The starting design was an antibody Fv with no settled position on its target, an HxlR family DNA-binding transcriptional regulator from Methanococcus maripaludis. Every structure and outcome here reflects a computed view of the interface, and none was measured in a laboratory.

Target sequence: MSILKLLSKAYATDVLNLLNERGEMYFGEILNELDIHKSNLSKLLAEIEENGLVSLKEVSENKRMPKKYYKLTKKGLEILNKCNEIEKIQSENE

Starting design: VH: EVQLQQSGAELVKPGSSVKISCKTSGDPFIRHPKNWVKQSHGKSLEWIGNILTSLGKARYNQKFKGKATLTVDKSSSTAYIQLNSLTSEDSAVYYCARQSPVDIGGRYDFLDYWGQGTTLTVSS VL: DIVMTQSPASLSASVGDTVTITCRASEFIDKRLTWYQQKQGGSPQLLVYAASRLADAVPSRFSGSGSGTQFSLKINRLQPEDFGTYYCQHLTLKTSAFGGGTKLEIK

The predicted pose of the binder on its target:
């Protein structure tokens, strides 16, 4: 799948921008900030991670369910910066 | 290098509205939530709310719901607060501030850069 | 809503003194507490974050401590430039509250 096709999916750039603004986030925190169904967020994050835009860290705090933490990679940040530059050019008249 | 430049002082009549701007330079605008803080003369700081600049999603202190509206314009790197139905109790200095997280074995937030403040005077 | 209770409200001290300002949260906030200094006529400036970490360029005579609900800011060997108002703050992505402030005045 083209990286551009992935980035055009609903919520894809919203997730990347959120992680850029907040840094590392637990899955539940991302879910709380976005109006997206849990299963759709899980699939989206898996695709974004598979393409190397974010890294996943699992942390078992109390030996209950492990928490999944997501963070932008260097590649993810570089790609997001290019996306933001494109949007800025589109919105400028000069 | 990071600067938050606020719009100038406002003198307005009761019942009117005002919109205060906060322009950011020296950093990526959409990387940092923007906070708004009220300080009445001789009194403490009050948190009004913050806004996620990437999503335009605001959070409010319950005291200021209905009084304040937070917005952003990404293209101009500017955050705004609009204050409605002004009374003399709204007279204060209003600050914008940049929110930054740090990860040091947990996530911690702080306001590392502040605007110069905007004085609002509502005269009866 | 979290309430931050700061004490004392004002404090007179001499250059060279050691002072302690306290801040209490109405519920557990771990180490999510910051301290700010506001000099007369100026904006607040970050002093301490994560309860005990000094911001850049802050002199080592400042120290923060505490966790949970009880926090302190200590200033050793007060200098003339340390006089002003100090605020504690709890801040997360969604919520915040400031303490009432402590005005530190020269004796």
């Amino acid at each position: 799948m083209s990286i551009l096709k992935l980035l055009s999916k609903a919520y894809a750039t919203d997730v990347l921008n959120l992680l850029n603004e907040r840094g590392e986030m637990y899955f539940g925190e991302i879910l709380n900030e976005l109006d997206i169904h849990k299963s759709n967020l899980s699939k989206l994050l898996a695709e974004i991670e598979e393409n190397g835009l974010v890294s996943l860290k699992e942390v078992s705090e109390n030996k209950r369910m492990p928490k999944k933490y997501y963070k932008l990679t260097k590649k993810g940040l570089e790609i997001l910066n290019k996306c933001n530059e494109i949007e800025k050019i589109q919105s400028e008249n000069e | 290098e990071v600067q938050l430049q606020q719009s100038g002082a406002e003198l307005v009549k009761p019942g009117s509205s005002v919109k205060i701007s906060c322009k950011t330079s020296g950093d990526p605008f959409i990387r940092h939530p923007k906070n708004w803080v009220k300080q009445s003369h001789g009194k403490s700081l009050e948190w009004i709310g913050n806004i996620l600049t990437s999503l335009g999603k605001a959070r409010y202190n319950q005291k200021f719901k209905g009084k304040a509206t937070l917005t952003v314009d990404k293209s101009s790197s500017t955050a705004y607060i609009q204050l409605n139905s002004l009374t003399s109790e709204d007279s204060a200095v209003y600050y914008c501030a940049r929110q930054s997280p740090v990860d040091i074995g947990g996530r911690y937030d702080f306001l590392d850069y502040w605007g110069q403040g905007t004085t609002l005077t509502v005269s009866s | 809503d979290i309430v931050m209770t700061q004490s004392p409200a004002s404090l007179s001290a001499s250059v060279g003194d050691t002072v302690t300002i306290t801040c209490r949260a109405s519920e557990f906030i771990d180490k999510r507490l910051t301290w700010y200094q506001q000099k007369q006529g100026g904006s607040p400036q970050l002093l301490v974050y994560a309860a005990s970490r000094l911001a850049d360029a802050v002199p080592s005579r400042f120290s923060g401590s505490g966790s949970g609900t009880q926090f302190s800011l200590k200033i050793n060997r007060l200098q003339p430039e340390d006089f002003g108002t100090y605020y504690c703050q709890h801040l997360t992505l969604k919520t915040s509250a400031f303490g009432g402030g402590t005005k530190l005045e020269i004796k």

Binder residues carry H: or L: for the heavy or light chain, numbered sequentially along each, and target residues have no prefix. Each mutant was made from, and compared with, the best design so far, called the reference.

The first mutant, H:Ser54Ala, removed a hydroxyl from CDR-H2, where the serine had no contacts that could be trusted. With it introduced, binding was predicted to weaken. The mutant also lacked a settled position, so contacts could not explain the result.

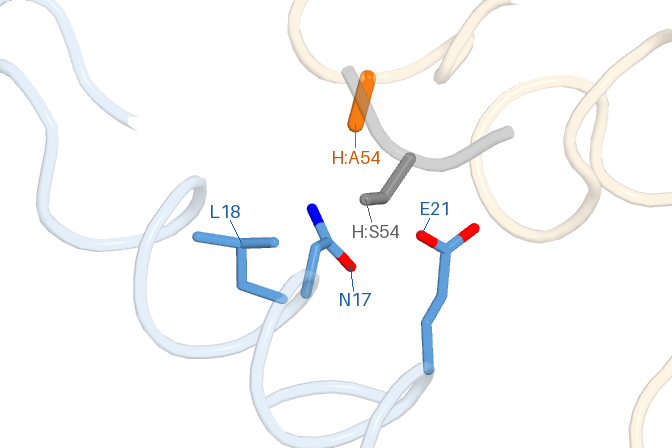
H:Ser54Ala near Asn17, Leu18 and Glu21, with the old side chain gray, the new one orange and target residues blue. Throughout, dashed lines are the polar contacts of just the one model drawn; the description keeps to bonds found in a majority of the models.

H:Pro101Thr replaced a CDR-H3 proline, likewise without reliable contacts. The target was predicted to find this a far tighter partner, and it became the reference. The Fv now had a defined position, with the threonine just grazing Arg22. So light a touch hardly explained the gain; removing proline may have let the loop take a more suitable shape.

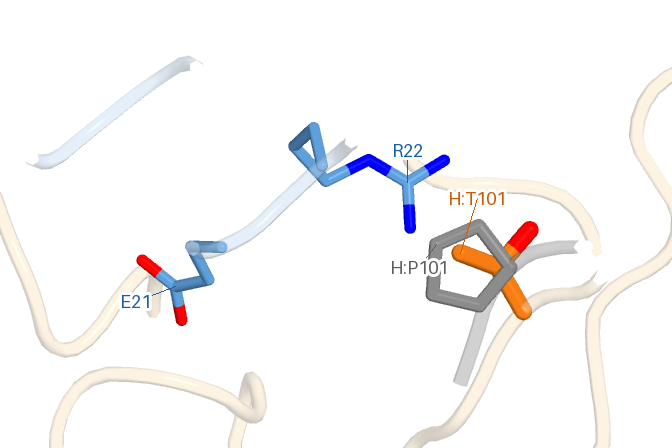
H:Pro101Thr beside Glu21 and Arg22.

H:Thr53Ser, H:Leu55Ser and H:Asp109Ser came together. In CDR-H2, the threonine had hydrogen-bonded to Glu21 and the leucine had rested against Asp14, Leu18, Glu33 and Leu34; the CDR-H3 aspartate had formed a salt bridge with Arg22. Carrying these, the binder was expected to be far weaker. It lost its defined position, plausibly from giving up nonpolar contact and a charge pair at once.

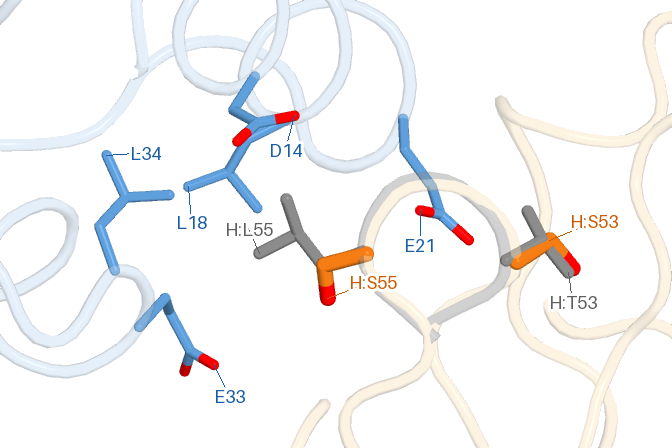
H:Leu55Ser and H:Thr53Ser, overlaid on the reference pose, with Asp14, Leu18, Glu21, Glu33 and Leu34.

H:Ile30Met changed a CDR-H1 residue that had only brushed Asn17, Glu21 and Asn84. The mutant showed stronger predicted binding and became the reference. Methionine lay against Asn17 and Asn84, probably because its longer, flexible chain reached a surface that branched isoleucine could not.

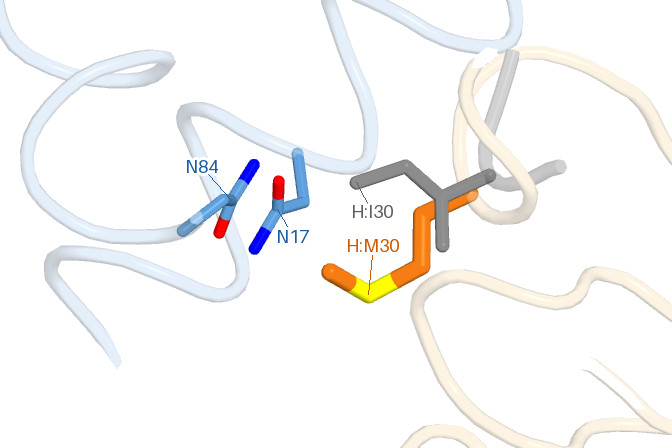
H:Ile30Met with Asn17 and Asn84.

H:His32Phe was paired with L:Arg32Ala in CDR-L1. The histidine had skimmed Glu21, and the arginine had made no lasting contact. The computed verdict was essentially unchanged binding, and the reference stayed. Phenylalanine also skimmed Glu21 and alanine made no steady contact, suggesting that both positions were peripheral.

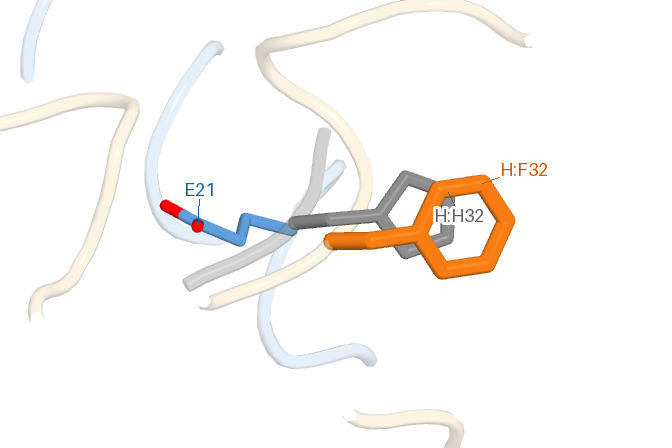
H:His32Phe next to Glu21.

H:Asp109Ile put a hydrocarbon side chain in place of the aspartate paired with Arg22. This mutant was predicted to be a far weaker binder. It had no dependable placement, and since the mutation came alone, it pointed to that salt bridge as an anchor.

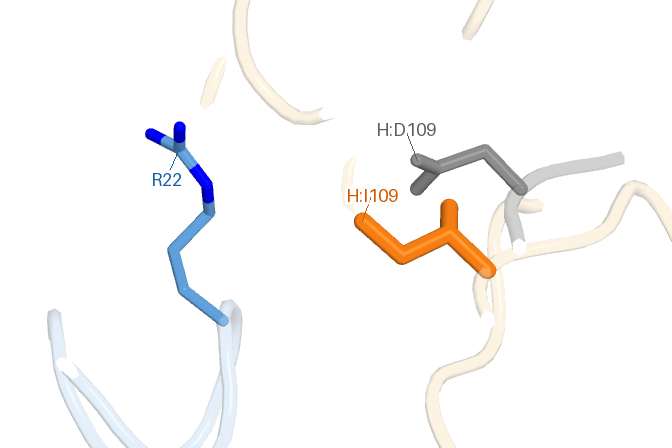
H:Asp109Ile with Arg22.

H:Pro33Ser replaced a CDR-H1 proline that had leaned on Glu21. Once it was introduced, modelled binding weakened. Serine made a backbone hydrogen bond to Glu21, which apparently did not repay the loss of the ring's close fit.

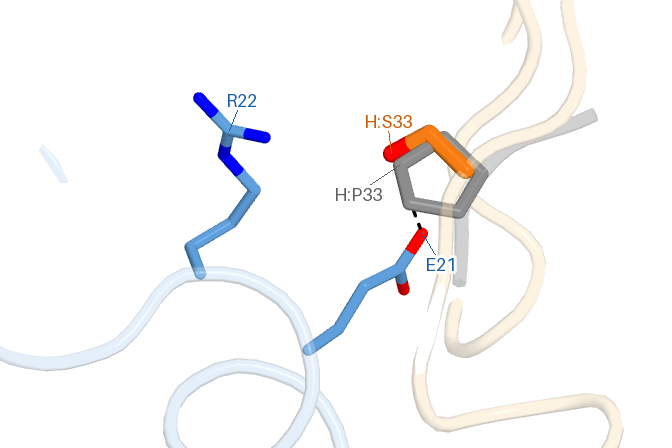
H:Pro33Ser near Glu21 and Arg22.

H:Arg31Leu altered a CDR-H1 arginine that had lain along Asn20 and hydrogen-bonded to it. The prediction made this a looser partner for the target. Leucine stayed against Asn20 without the bond, and H:Leu52 lost its contact with Glu21. A bulky nonpolar group may have suited this polar edge poorly.

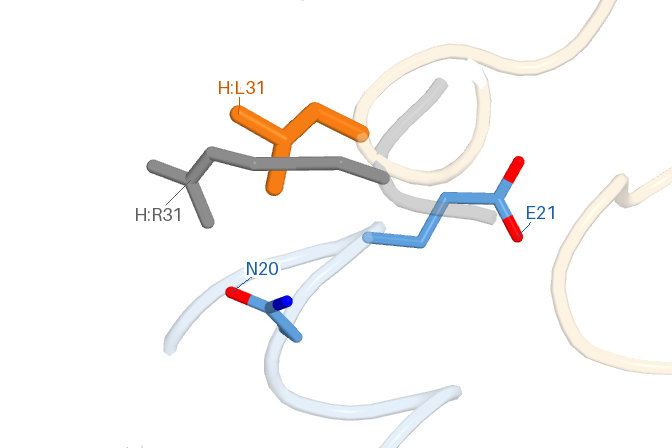
H:Arg31Leu with Asn20 and Glu21.

H:Arg31Ser changed the same Asn20 partner, alongside H:Arg59Lys at a CDR-H2 residue salt-bridged to Glu33. Carrying both, the binder was computed to be about level with the reference, which was retained. Serine only grazed Asn20 and Glu21, while lysine kept the bridge but sat near the similarly charged Arg22. The hydrogen bond to Asn20 thus seemed dispensable, at least in this pairing.

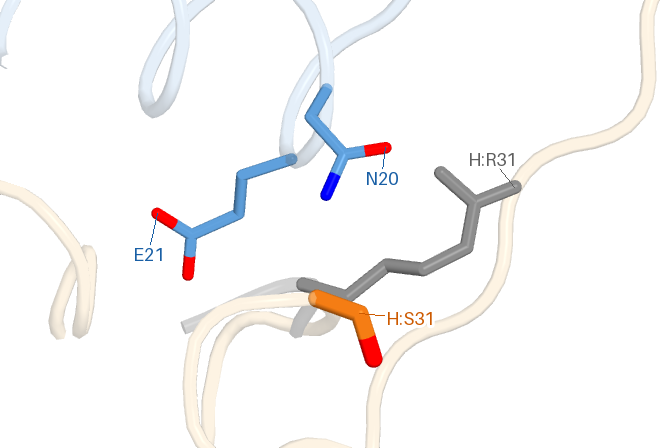
H:Arg31Ser with Asn20 and Glu21.

H:Arg31Asn, H:His32Gln and L:Thr92Glu replaced, respectively, the Asn20 partner, the histidine skimming Glu21 and a CDR-L3 residue with no steady contact. The mutant was expected to show weaker binding. Both new heavy-chain residues merely brushed Glu21, and the glutamate found no partner. L:Lys94 gained a hydrogen bond to Asn32, but H:Met30 left Asn17, a possible cost that could not be traced to one mutation.

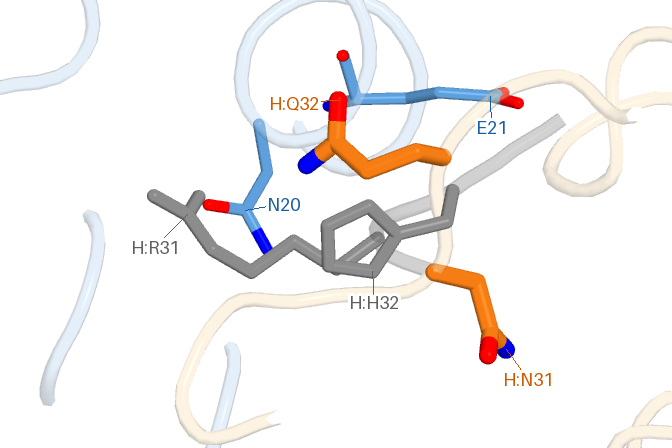
H:Arg31Asn and H:His32Gln near Asn20 and Glu21.

H:Lys57Met removed the charge from a CDR-H2 lysine that had salt-bridged to Glu33 and hydrogen-bonded to the Asn32 backbone. The computed call was much weakened binding. Methionine scarcely reached Glu33. Although H:Thr101 settled against Arg22 and L:Leu93 against Glu33, H:Met30, H:Leu52 and H:Leu55 each gave up contact. The lysine's polar bonds had probably held this side of the interface in register.

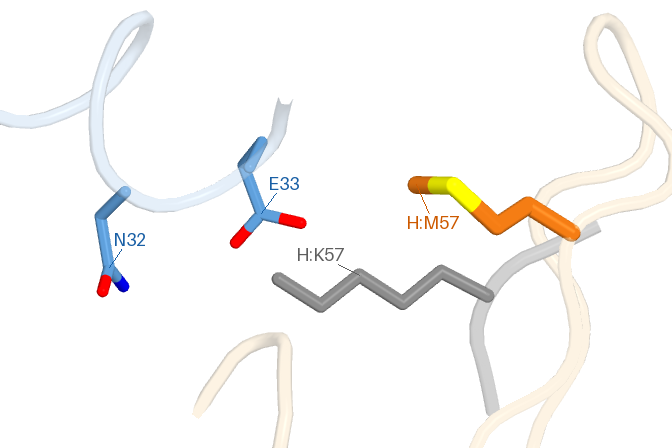
H:Lys57Met with Asn32 and Glu33.

H:Leu55Met, H:Lys57His and L:Leu93Glu changed the leucine spanning Asp14, Leu18, Glu33 and Leu34, the lysine bound to Asn32 and Glu33, and a CDR-L3 leucine resting on Arg22. This mutant was a weaker binder in the prediction. Methionine kept only Leu34, and histidine hydrogen-bonded to Glu33 without a salt bridge. The glutamate paired with Arg22 but lay near the acidic Glu33, while H:Asp109 lost its own bridge and H:Arg59 sat close to Arg22. The new charge pair may simply have displaced the old one.

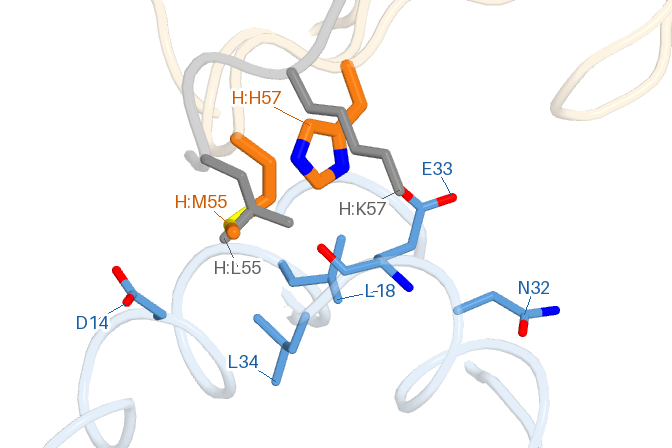
H:Leu55Met and H:Lys57His with Asp14, Leu18, Asn32, Glu33 and Leu34.

H:Pro33Thr, at the proline leaning on Glu21, came with H:Gln99Met, at a CDR-H3 residue lightly touching Arg22. With these introduced, binding was predicted to improve, and the mutant became the reference. Threonine made both backbone and side-chain hydrogen bonds to Glu21, while methionine remained marginal at Arg22. The side-chain bond, which serine had lacked, was a plausible cause, though neither mutation was tested alone.

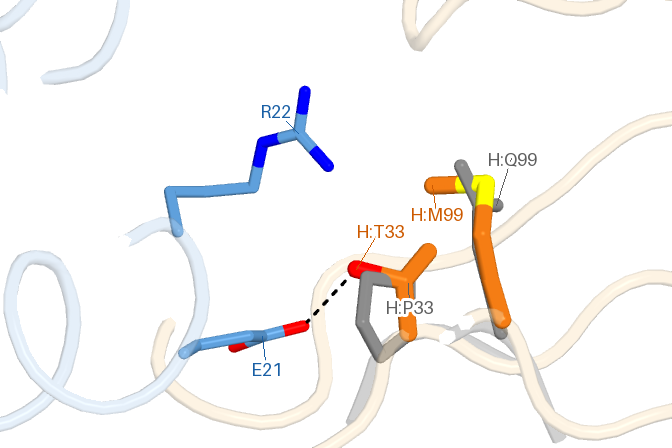
H:Pro33Thr and H:Gln99Met near Glu21 and Arg22.

H:Arg107Tyr replaced a CDR-H3 arginine that had salt-bridged to Glu29 and hydrogen-bonded to the Glu24 backbone, while lying near the positive Arg22. The target was expected to find it a looser partner. Tyrosine kept the backbone bond and lay against Gly23 and Glu24, and H:Asp103 was no longer close to Glu24. Losing the Glu29 bridge apparently outweighed both the added contact and the eased repulsion.

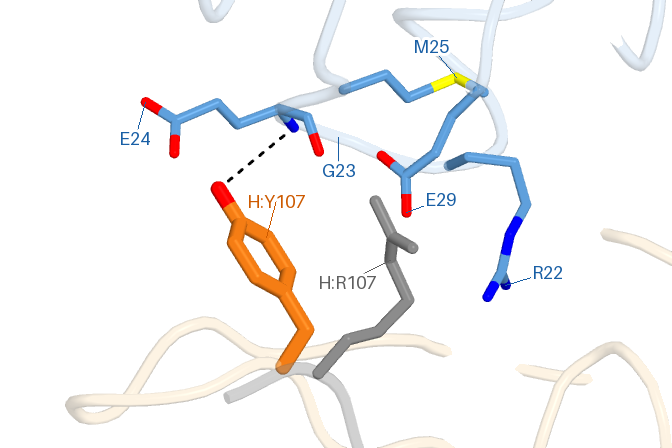
H:Arg107Tyr with Arg22, Gly23, Glu24, Met25 and Glu29.

H:Thr33His put a ring where threonine had hydrogen-bonded to Glu21. Carrying it, the binder was modelled as far weaker. Histidine kept those bonds and pressed against Glu21 and Arg22, but H:Leu52 lost Arg22 and H:Leu55 lost Leu18. Its bulk probably pushed CDR-H2 out of its close fit.

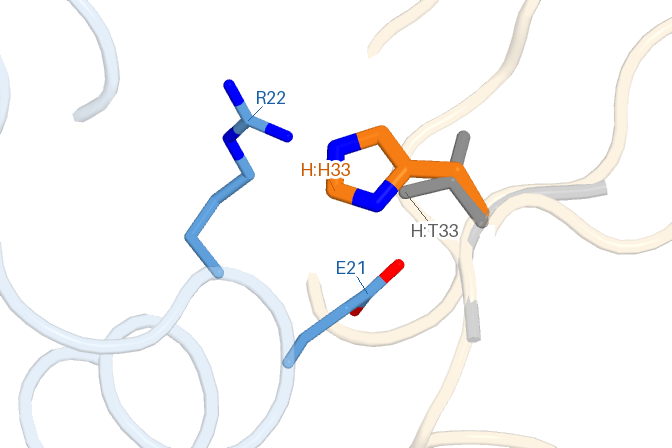
H:Thr33His with Glu21 and Arg22.

H:Thr33Asn, H:Asp103Arg and H:Asp109Asn changed the threonine bonded to Glu21, a CDR-H3 aspartate near the acidic Glu24, and the aspartate bridging to Arg22. The mutant showed far weaker predicted binding. No reliable placement remained. Neutralizing H:Asp109 was the likeliest cause, given the isoleucine result, but the other mutations could have contributed.

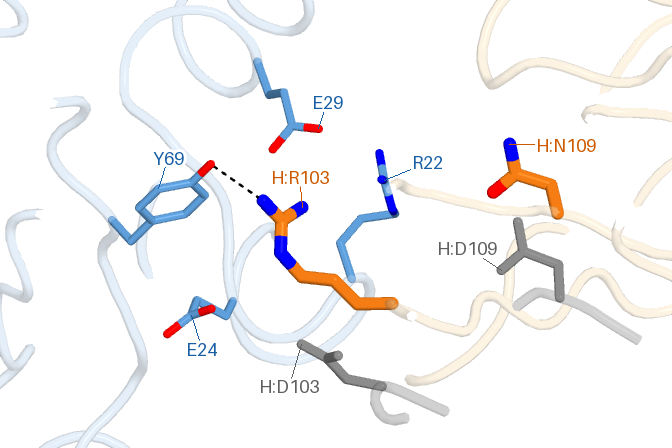
H:Asp103Arg and H:Asp109Asn with Arg22, Glu24, Glu29 and Tyr69.

H:Thr53Ser, H:Leu55Ile and L:Leu93Gly altered the CDR-H2 threonine bonded to Glu21, the leucine against Asp14, Leu18, Glu33 and Leu34, and the light-chain leucine on Arg22. The computed verdict was improved binding, making this the reference. Serine kept only the backbone bond, isoleucine held its neighbors except Leu18, and glycine scarcely met Arg22. These thinner contacts did not explain the gain, and no mutation could be credited separately.

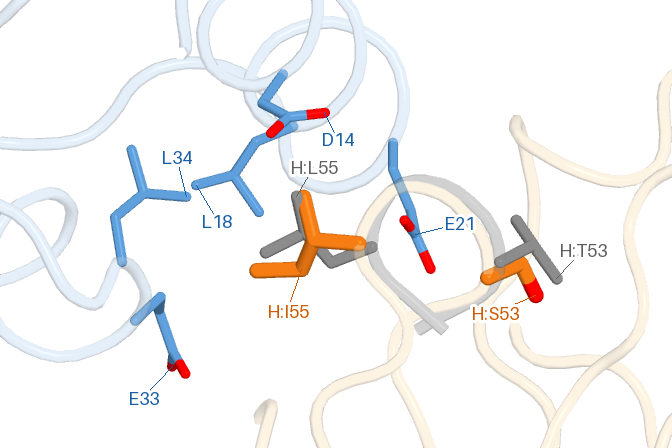
H:Leu55Ile and H:Thr53Ser with Asp14, Leu18, Glu21, Glu33 and Leu34.

H:Ser54Asn, H:Ile55Tyr and H:Asp109Asn were made together. The serine had hydrogen-bonded to Glu21 and rested on Asn17, the isoleucine had covered Asp14, Glu33 and Leu34, and the aspartate had paired with Arg22. This mutant was predicted to be a much weaker binder. Its position became uncertain, as with every replacement of H:Asp109, and the larger CDR-H2 side chains may also have crowded the interface.

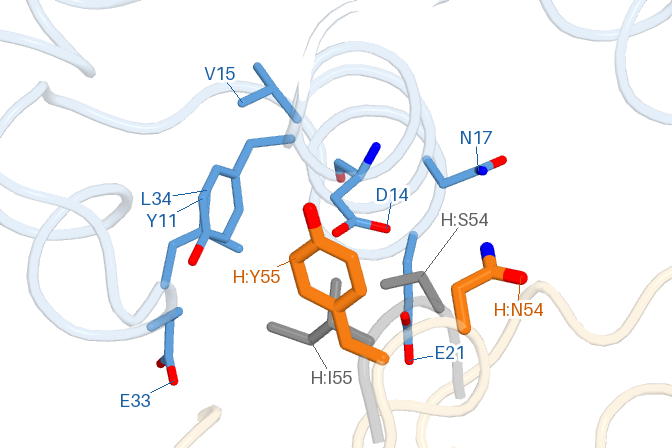
H:Ile55Tyr and H:Ser54Asn, overlaid on the reference pose, with Tyr11, Asp14, Val15, Asn17, Glu21, Glu33 and Leu34.

The best design overall carried H:Ile30Met, H:Pro33Thr, H:Thr53Ser, H:Leu55Ile, H:Gln99Met, H:Pro101Thr and L:Leu93Gly. It was predicted to bind far better than the start, through a well-defined interface dominated by the heavy chain.

Final design: VH: EVQLQQSGAELVKPGSSVKISCKTSGDPFMRHTKNWVKQSHGKSLEWIGNILSSIGKARYNQKFKGKATLTVDKSSSTAYIQLNSLTSEDSAVYYCARMSTVDIGGRYDFLDYWGQGTTLTVSS VL: DIVMTQSPASLSASVGDTVTITCRASEFIDKRLTWYQQKQGGSPQLLVYAASRLADAVPSRFSGSGSGTQFSLKINRLQPEDFGTYYCQHLTGKTSAFGGGTKLEIK

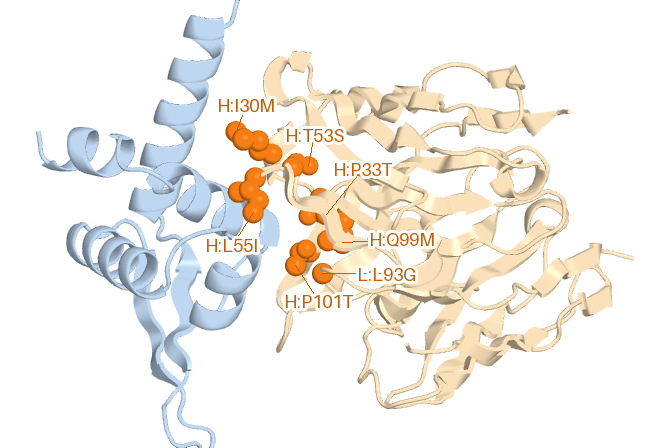
The whole final complex, with the target pale blue, the binder pale orange and side chains that differ from the start as orange spheres.

The predictions favored a binder that met the charges on this mostly helical surface. Arg22 wanted the carboxylate of H:Asp109, supported by a hydrogen bond from H:Thr101. Glu33 wanted the positive charges of H:Lys57 and H:Arg59, with lysine apparently acceptable at the latter, and Glu29 wanted H:Arg107. Glu21 was best served by small hydrogen-bonding residues: H:Thr33, H:Ser53 and H:Ser54. Around these polar contacts, medium-sized nonpolar side chains fitted well, with H:Met30 on Asn17 and Asn84, H:Leu52 across Leu18, Glu21, Arg22 and Glu33, and H:Ile55 on Asp14, Glu33 and Leu34.

The predictions disfavored removing the charge at H:Asp109, H:Lys57 or H:Arg107, returning proline to H:101, and placing leucine at H:31. At H:33, serine seemed to offer too little and histidine too much bulk. Added contacts generally failed to help when existing ones were lost in exchange.